Side-chain edits in a minibinder against a bS18 acetyltransferase

The starting design was an 82-residue minibinder that laid its beta strands and first helix against the [ribosomal protein bS18]-alanine N-acetyltransferase of Ignatzschineria. All structures and outcomes described here were computed, and none was confirmed by experiment.

Target sequence: MDIQTLLTLEEATLDDLDTILEIEARAYPVPWSREQMIDVFNQKVIRMKLLMNGELIGYAFVSIILDEGHLLHITVDPIHHGKRLGRYLLEHVLQLGDSHQLATIFLEVREGNTPARALYDRIGFNQVGVRKGYYPCKINGREDAIVMAYTVPSDTFNFQL

Starting design: DPEEIVRRVIRLLESRGYKPRSLTMHRRNGRYVLIVRYKDDDDDDDDDDRSSRYSSYIIVDSNGNIYEKRFDDDGIKIYKLN

Computed backbone of the complex, before any changes:
């Protein structure tokens, strides 16, 4: 039995904020601020934390508007990259589609984040837009966001034209 | 009728100069959500220009109104197509 692979998902609370901010600072060149993180806890947002053997190693925030899910942020501590934990967390985000009867889950991702875009594409997200200059850069300038949509499986019809 | 919905959406998109190649349609709560793709999964992805027009997100409501949700420089906009 491999105890080191015990993964659990729980609701993130304000008690987790400092740990989340530490991971955020490691994960992004332009991390969310403390105020941006606190705003998530003051809104009607689904806040998931990923625990590995009891240690918080990742988190995801999803807002629900009507039958649309909006993946606001998804992060795994970089020291745990290469263990497919990002996919694991994302798959649980997608389970919100059934549990909340969503039609679609949207996300934005930096144009230059090739690994994340490849993962989203393999899982079934489709690019539906580009938001120019959506993301700030660490120095000067801004980076485009690729907008992707995942249609939650239900009565699905596929057409090749 | 799903096939009729698809035909109406395709005709509208073609009348606007688009050339749909495939689509996926989901039905939920009397509404249809369509992802309309304009490029094949040919996987020769040397052209990043297709990133802005790879797919359209279409909603068809219970009254037959057809909308496109666009994500562009000015934010999120909804256009009625019919």
């Amino acid at each position: 039995m491999d105890i080191q692979t015990l993964l659990t998902l729980e609701e993130a609370t304000l008690d987790d904020l400092d740990t989340i901010l530490e991971i955020e600072a490691r994960a992004y060149p332009v991390p969310w601020s403390r105020e941006q993180m606190i705003d998530v806890f003051n809104q009607k947002v689904i806040r998931m934390k990923l625990l590995m053997n009891g240690e918080l190693i990742g988190y995801a925030f999803v807002s629900i508007i009507l039958d649309e899910g909006h993946l606001l942020h998804i992060t795994v501590d970089p020291i745990h990259h290469g263990k497919r934990l990002g996919r694991y967390l994302l798959e649980h985000v997608l389970q919100l589609g059934d549990s909340h009867q969503l039609a679609t889950i949207f996300l934005e991702v930096r144009e230059g984040n090739t690994p994340a875009r490849a993962l989203y594409d393999r899982i079934g997200f489709n690019q539906v837009g580009v938001r120019k200059g959506y993301y700030p850069c660490k120095i000067n300038g801004r980076e485009d966001a690729i907008v992707m949509a995942y249609t939650v499986p239900s009565d699905t019809f596929n057409f090749q034209l | 009728d799903p096939e009729e919905i698809v035909r109406r959406v395709i005709r509208l998109l073609e009348s606007r100069g688009y050339k749909p190649r495939s689509l996926t349609m989901h039905r939920r709560n009397g509404r249809y959500v369509l992802i309309v793709r304009y490029k094949d999964d040919d996987d020769d992805d040397d052209d990043d220009d297709r990133s802005s027009r790879y797919s359209s997100y279409i909603i068809v409501d219970s009254n037959g109104n057809i909308y496109e949700k666009r994500f562009d420089d000015d934010g999120i906009k909804i256009y009625k197509l019919n």

The binder's first strand, from R21 to R27, paired through backbone hydrogen bonds with the target's C-terminal segment, while P2, V6 and I10 of its helix rested on target F157, F159 and L161. Binder I35, Y57 and F71 covered a patch of the target's strands that included F106, V128 and T151. Binder R31 and K69 formed salt bridges with target D67 and E68, respectively.

The first mutant, Y57F, was predicted to bind the target more loosely than the starting design and was set aside. In the binder's third strand, Y57 had hydrogen-bonded to target T104 and lain against T104, F106 and V128. Phenylalanine keeps the ring without the hydroxyl, but the mutant could not be placed reliably on the target, so the cause remained uncertain.

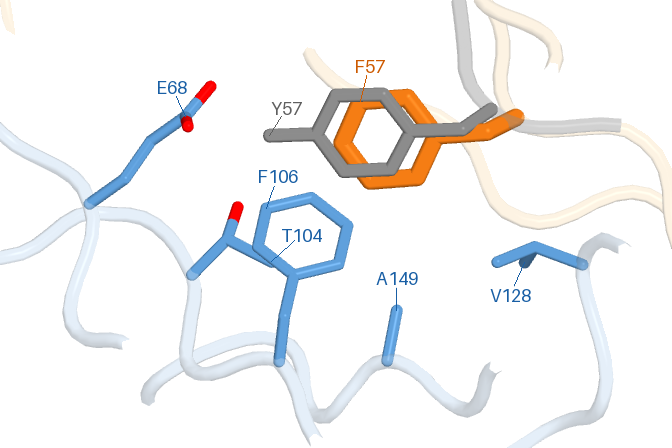
Y57F, with the old side chain in gray, the new one in orange, and target E68, T104, F106, V128 and A149 in blue. In every panel, a dashed line is a polar contact in that particular model; some don't hold up in repeat predictions, and the text doesn't count them.

The sequence containing S22I and R31S bound with about the same predicted tightness as the starting design, and neither edit was kept. Binder position 22, in the first strand, lost its contact with target Q160, and position 31, in the second, lost its salt bridge to target D67. Backbone bonds to target F159 through L161 also disappeared. New contacts, of binder T24 with target T151 and binder M25 with target F159, may have compensated.

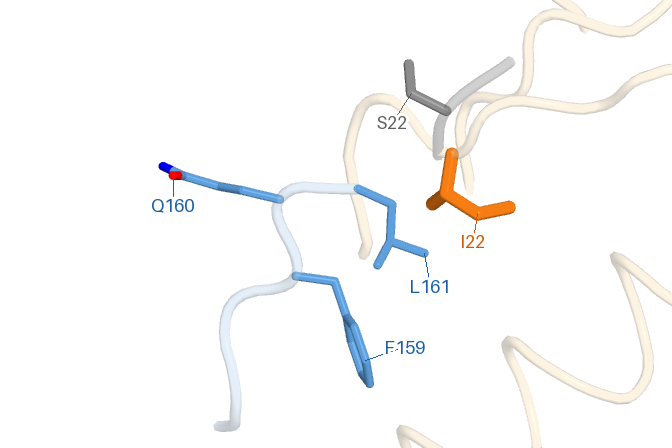
S22I beside target F159, Q160 and L161.

With V6A and P20V, the binder outperformed the starting design in the prediction and became the best design so far. In the helix, the smaller A6 still touched target F159, and binder E3 now joined it. In the loop before the first strand, V20 settled against target L161, which proline had only grazed. Better packing around these hydrophobic residues probably outweighed the loss of hydrogen bonds from binder H26 and S55 to the target backbone, although neither edit was tested alone.

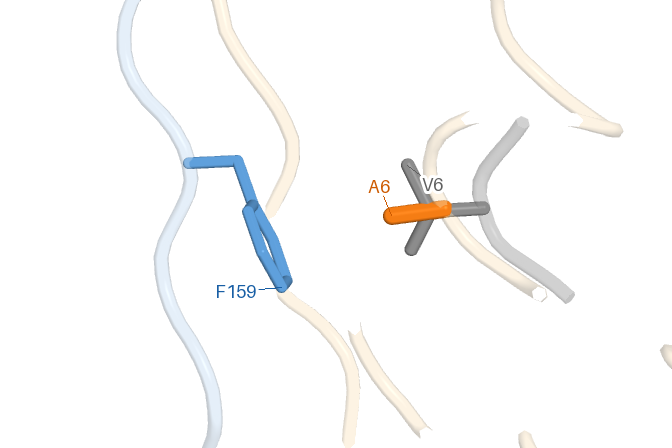
V6A beside target F159.

When H26R was introduced, the modelled complex was weaker than that of the best design so far. In the first strand, H26 had hydrogen-bonded to target T151 and T156 while touching P153. The longer arginine reached instead for the backbone of target L102, V152 and S154. Binder R27 also lost its backbone pairing with target D155, and binder R28 its salt bridge to target D98. The compact histidine ring appeared better suited to the threonines, and it stayed.

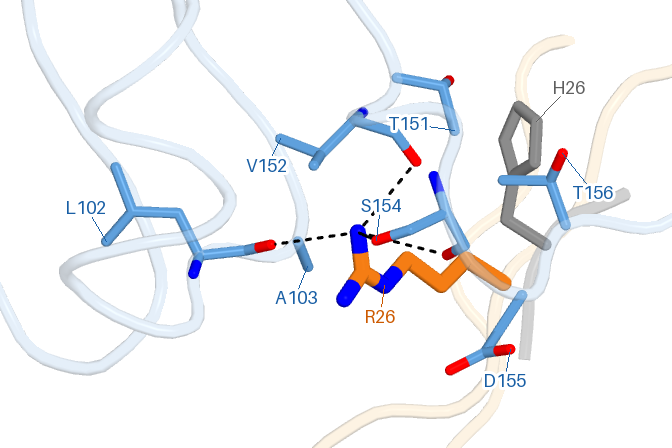
H26R among target L102, T151, V152, S154 and T156.

As for the mutant with P2L and H26S, it was expected to bind more loosely than the best design so far and was dropped. In the helix, L2 retained proline's contact with target F157, but binder E3 and A6 left target F159 as I10 met it. S26 bonded to target V152 and S154 and gave up histidine's contacts with T151 and T156. Either edit could have caused the decline.

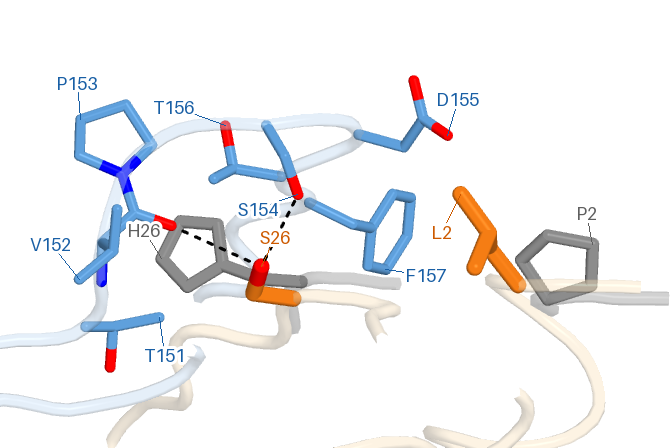
H26S and P2L along the target segment from T151 to F157.

The sequence containing D73G had a looser predicted hold than the best design so far, so aspartate was retained. This loop residue had hydrogen-bonded to the backbone of target K132, whereas glycine merely brushed target V130, R131 and K132. Farther away, binder H26 lost its bonds to target T151 and T156. Removing a polar anchor and making the loop more flexible may both have contributed.

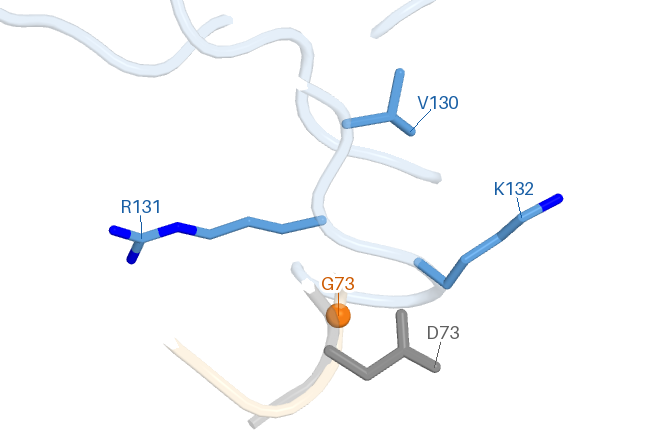
D73G near target V130, R131 and K132.

The I35A mutant fell far below the best design so far in the computation and was discarded. From the second strand, I35 had pressed against target N126 and T151. No dependable arrangement of the complex emerged with alanine. Its methyl group was probably too small to fill the space that the branched isoleucine had occupied.

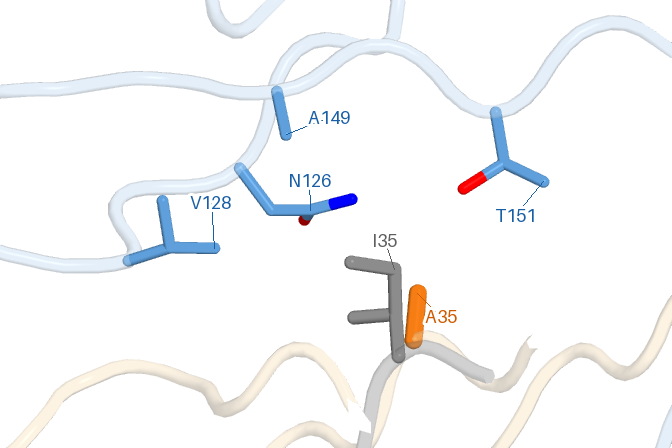
I35A facing target N126, V128, A149 and T151.

When F71L was introduced, the predicted complex was far weaker, and the best design so far stood. In the fourth strand, F71 had rested on target F106, V128 and V147, but the mutant's position on the target was uncertain. Since leucine is also hydrophobic, the result suggested that this patch needed the breadth or flatness of an aromatic ring.

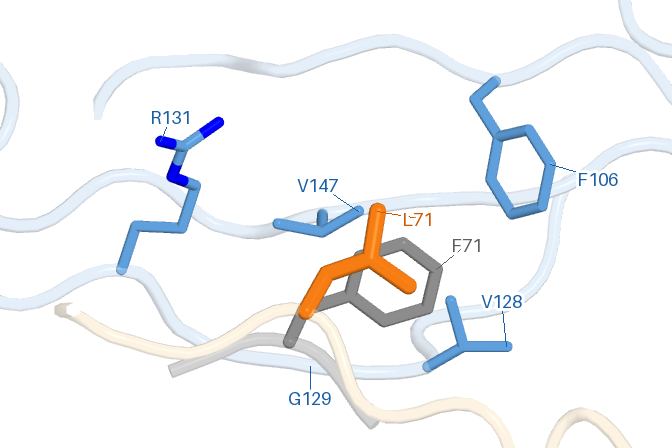
F71L with target F106, V128, G129, R131 and V147.

For R28K together with F71N, the prediction was much looser binding than for the best design so far, and both were rejected. In the first strand, R28 had formed a salt bridge with target D98 and hydrogen bonds to the backbone of target G97 and L102. Lysine keeps the charge but donates fewer hydrogen bonds, while asparagine replaces the ring at 71 with a small polar amide. No trustworthy placement was found. Loss of the ring would fit the F71L result, but the share due to R28K was unknown.

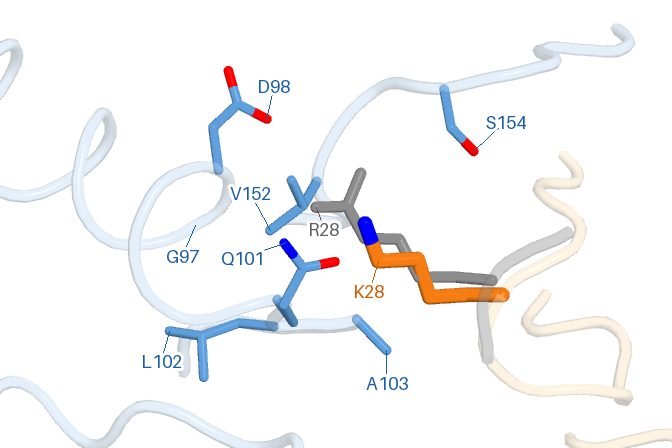
R28K near target G97, D98, L102, A103 and S154.

The sequence containing V20Y was computed to bind more loosely than the best design so far, and valine stayed. Tyrosine still touched target L161, as binder R7 now did. However, binder R21 and L23 lost their backbone bonds to target L161 and F159, and binder S22 left target Q160. The bulky ring may have pried apart the end of the paired strands.

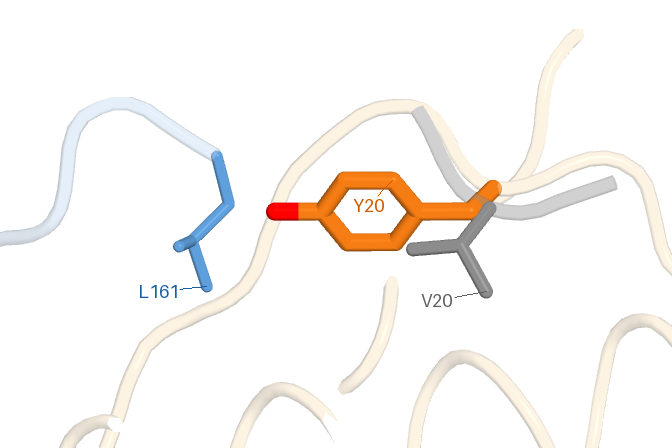
V20Y beside target L161.

With A6L, the binder underperformed the best design so far by a large predicted margin, so alanine remained. A6 had sat against target F159, and the leucine mutant could not be positioned with confidence. Both valine and alanine had been accommodated here, which suggested that the longer leucine crowded the space between helix and target.

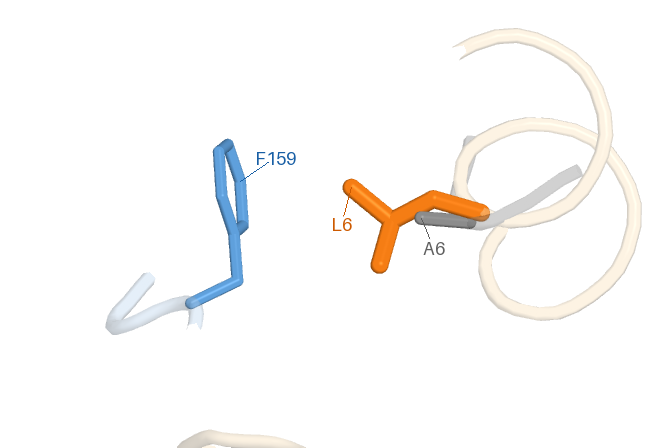
A6L beside target F159.

When I76E was introduced, the modelled complex was far tighter, and this mutant became the best design so far. In the fifth strand, I76 had made no consistent contact with the target. The new glutamate lay near target E68, a pairing of like charges that did not explain the gain. Elsewhere, the backbone of binder G75 gained a bond to target R131, and binder H26 added contacts with target T151 and V152, though binder R27 lost its backbone pairing with target D155. The benefit may therefore have been indirect.

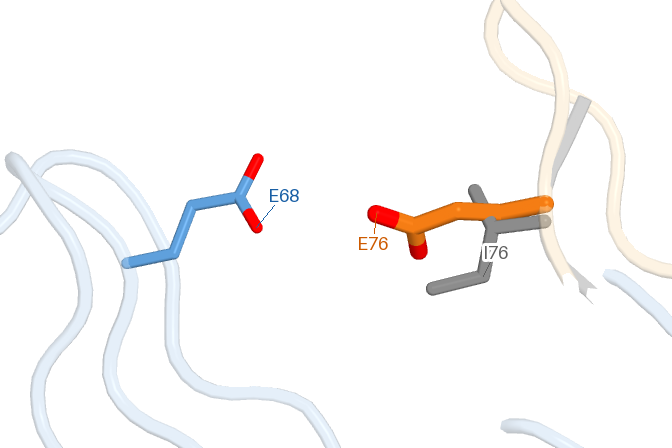
I76E near target E68.

As for E14T with R37H, the mutant was predicted to bind much like the best design so far and was not carried forward. In the helix, E14 had only skimmed target L161, and threonine made no lasting contact. In the second strand, R37 had hydrogen-bonded to target N126, which histidine scarcely reached. Neither original contact seemed to contribute much.

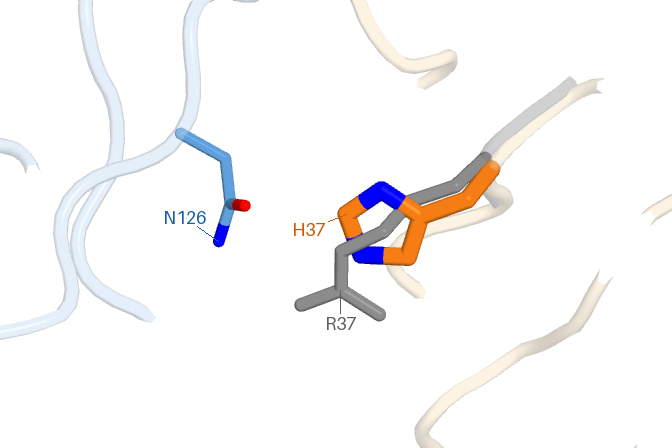
R37H beside target N126.

The sequence containing Y57L bound with essentially unchanged predicted tightness, and the best design so far kept its tyrosine. Leucine still lay against target T104 and F106, but gave up the hydrogen bond to T104 and the contacts with V128 and T151. Neither ring nor hydroxyl seemed essential in this setting, so the missing hydroxyl was not a sufficient explanation for Y57F. The two edits were made in different backgrounds, and the contacts did not resolve their different outcomes.

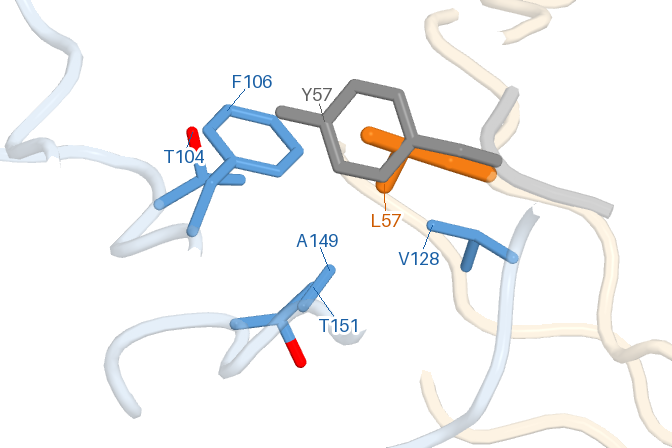
Y57L facing target T104, F106, V128, A149 and T151.

The R21L mutant performed far worse than the best design so far in the prediction and was set aside. At the start of the first strand, leucine preserved arginine's backbone bond to target L161, so the local contacts did not account for the drop. Farther along, binder H26 lost contacts with target V152, P153 and the backbone of T151. Replacing a charged side chain with a hydrophobic one may have changed how the whole strand sat.

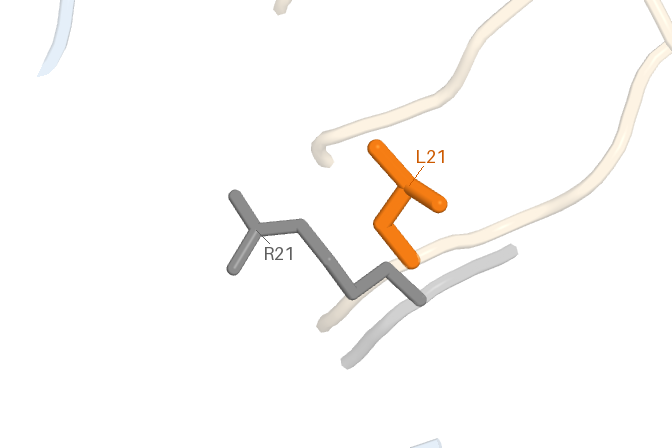
R21L, with no target residue close enough to be drawn.

When H26R was introduced again, now alongside E76, the computed complex was weaker than that of the best design so far, and histidine was retained. Arginine bonded to target V152 and S154 but lost the hydrogen bonds to T151 and T156. Binder R27 lost its backbone bonds to target S154, and binder R28 its salt bridge to target D98. Every replacement at position 26 had forfeited the bonds to these threonines, supporting the inference that they mattered.

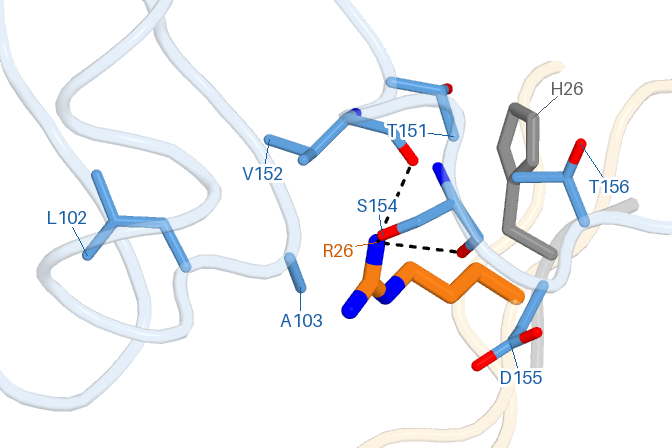
H26R with target T151, V152, S154, D155 and T156.

For I59R, the prediction was tighter binding, and the mutant replaced the best design so far. In the third strand, I59 had had no regular partner on the target, whereas arginine formed salt bridges with target D67 and E68. Binder R27 regained its backbone pairing with target D155 and touched F157, while binder R28 lost its salt bridge to target D98. A long, positively charged side chain plausibly suited the adjacent acidic residues.

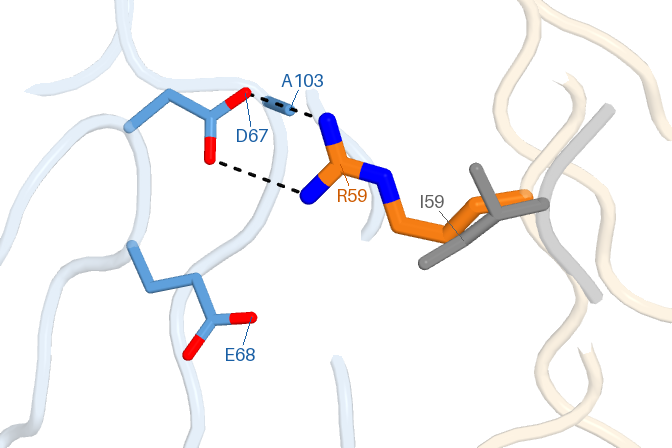
I59R with target D67, E68 and A103.

This mutant was the best design overall. It carried V6A, P20V, I76E and I59R, had a confidently modelled interface, and was predicted to bind far better than the starting design.

Final design: DPEEIARRVIRLLESRGYKVRSLTMHRRNGRYVLIVRYKDDDDDDDDDDRSSRYSSYIRVDSNGNIYEKRFDDDGEKIYKLN

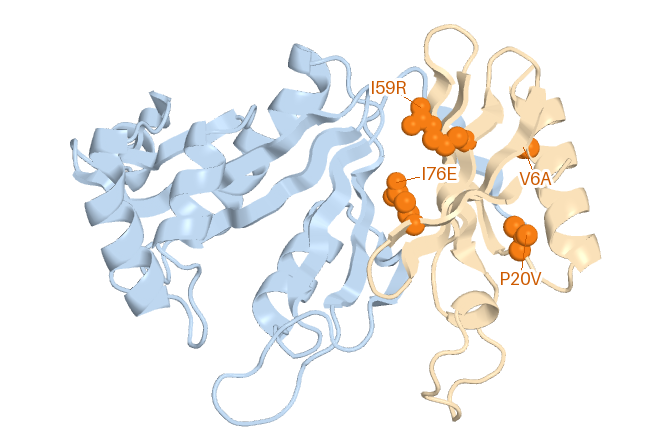
The final complex, with the target in pale blue, the binder in pale orange, and the side chains that differ from the start as orange spheres.

The predictions favored a binder whose first strand paired with the target's C-terminal segment, with histidine at 26 to meet target T151 and T156. Beside that strand they favored modest hydrophobic side chains, alanine at 6 against target F159 and valine at 20 against target L161, although these were gained only as a pair. Over the target's strands they favored fuller packing, with isoleucine at 35 against target N126 and T151 and phenylalanine at 71 against target F106, V128 and V147. Binder position 57 accepted tyrosine or leucine, though phenylalanine fared worse in the starting background.

Among the binder's charged residues, the predictions favored arginine at 59 facing target D67 and E68, and aspartate over glycine at 73 near target K132. They also strongly preferred glutamate to isoleucine at 76 and arginine to leucine at 21, for reasons the direct contacts left unclear. The changes to avoid, on this computed evidence, were added bulk at 6 or 20, smaller side chains at 35 or 71, and replacements at 26 that abandoned the target's threonines.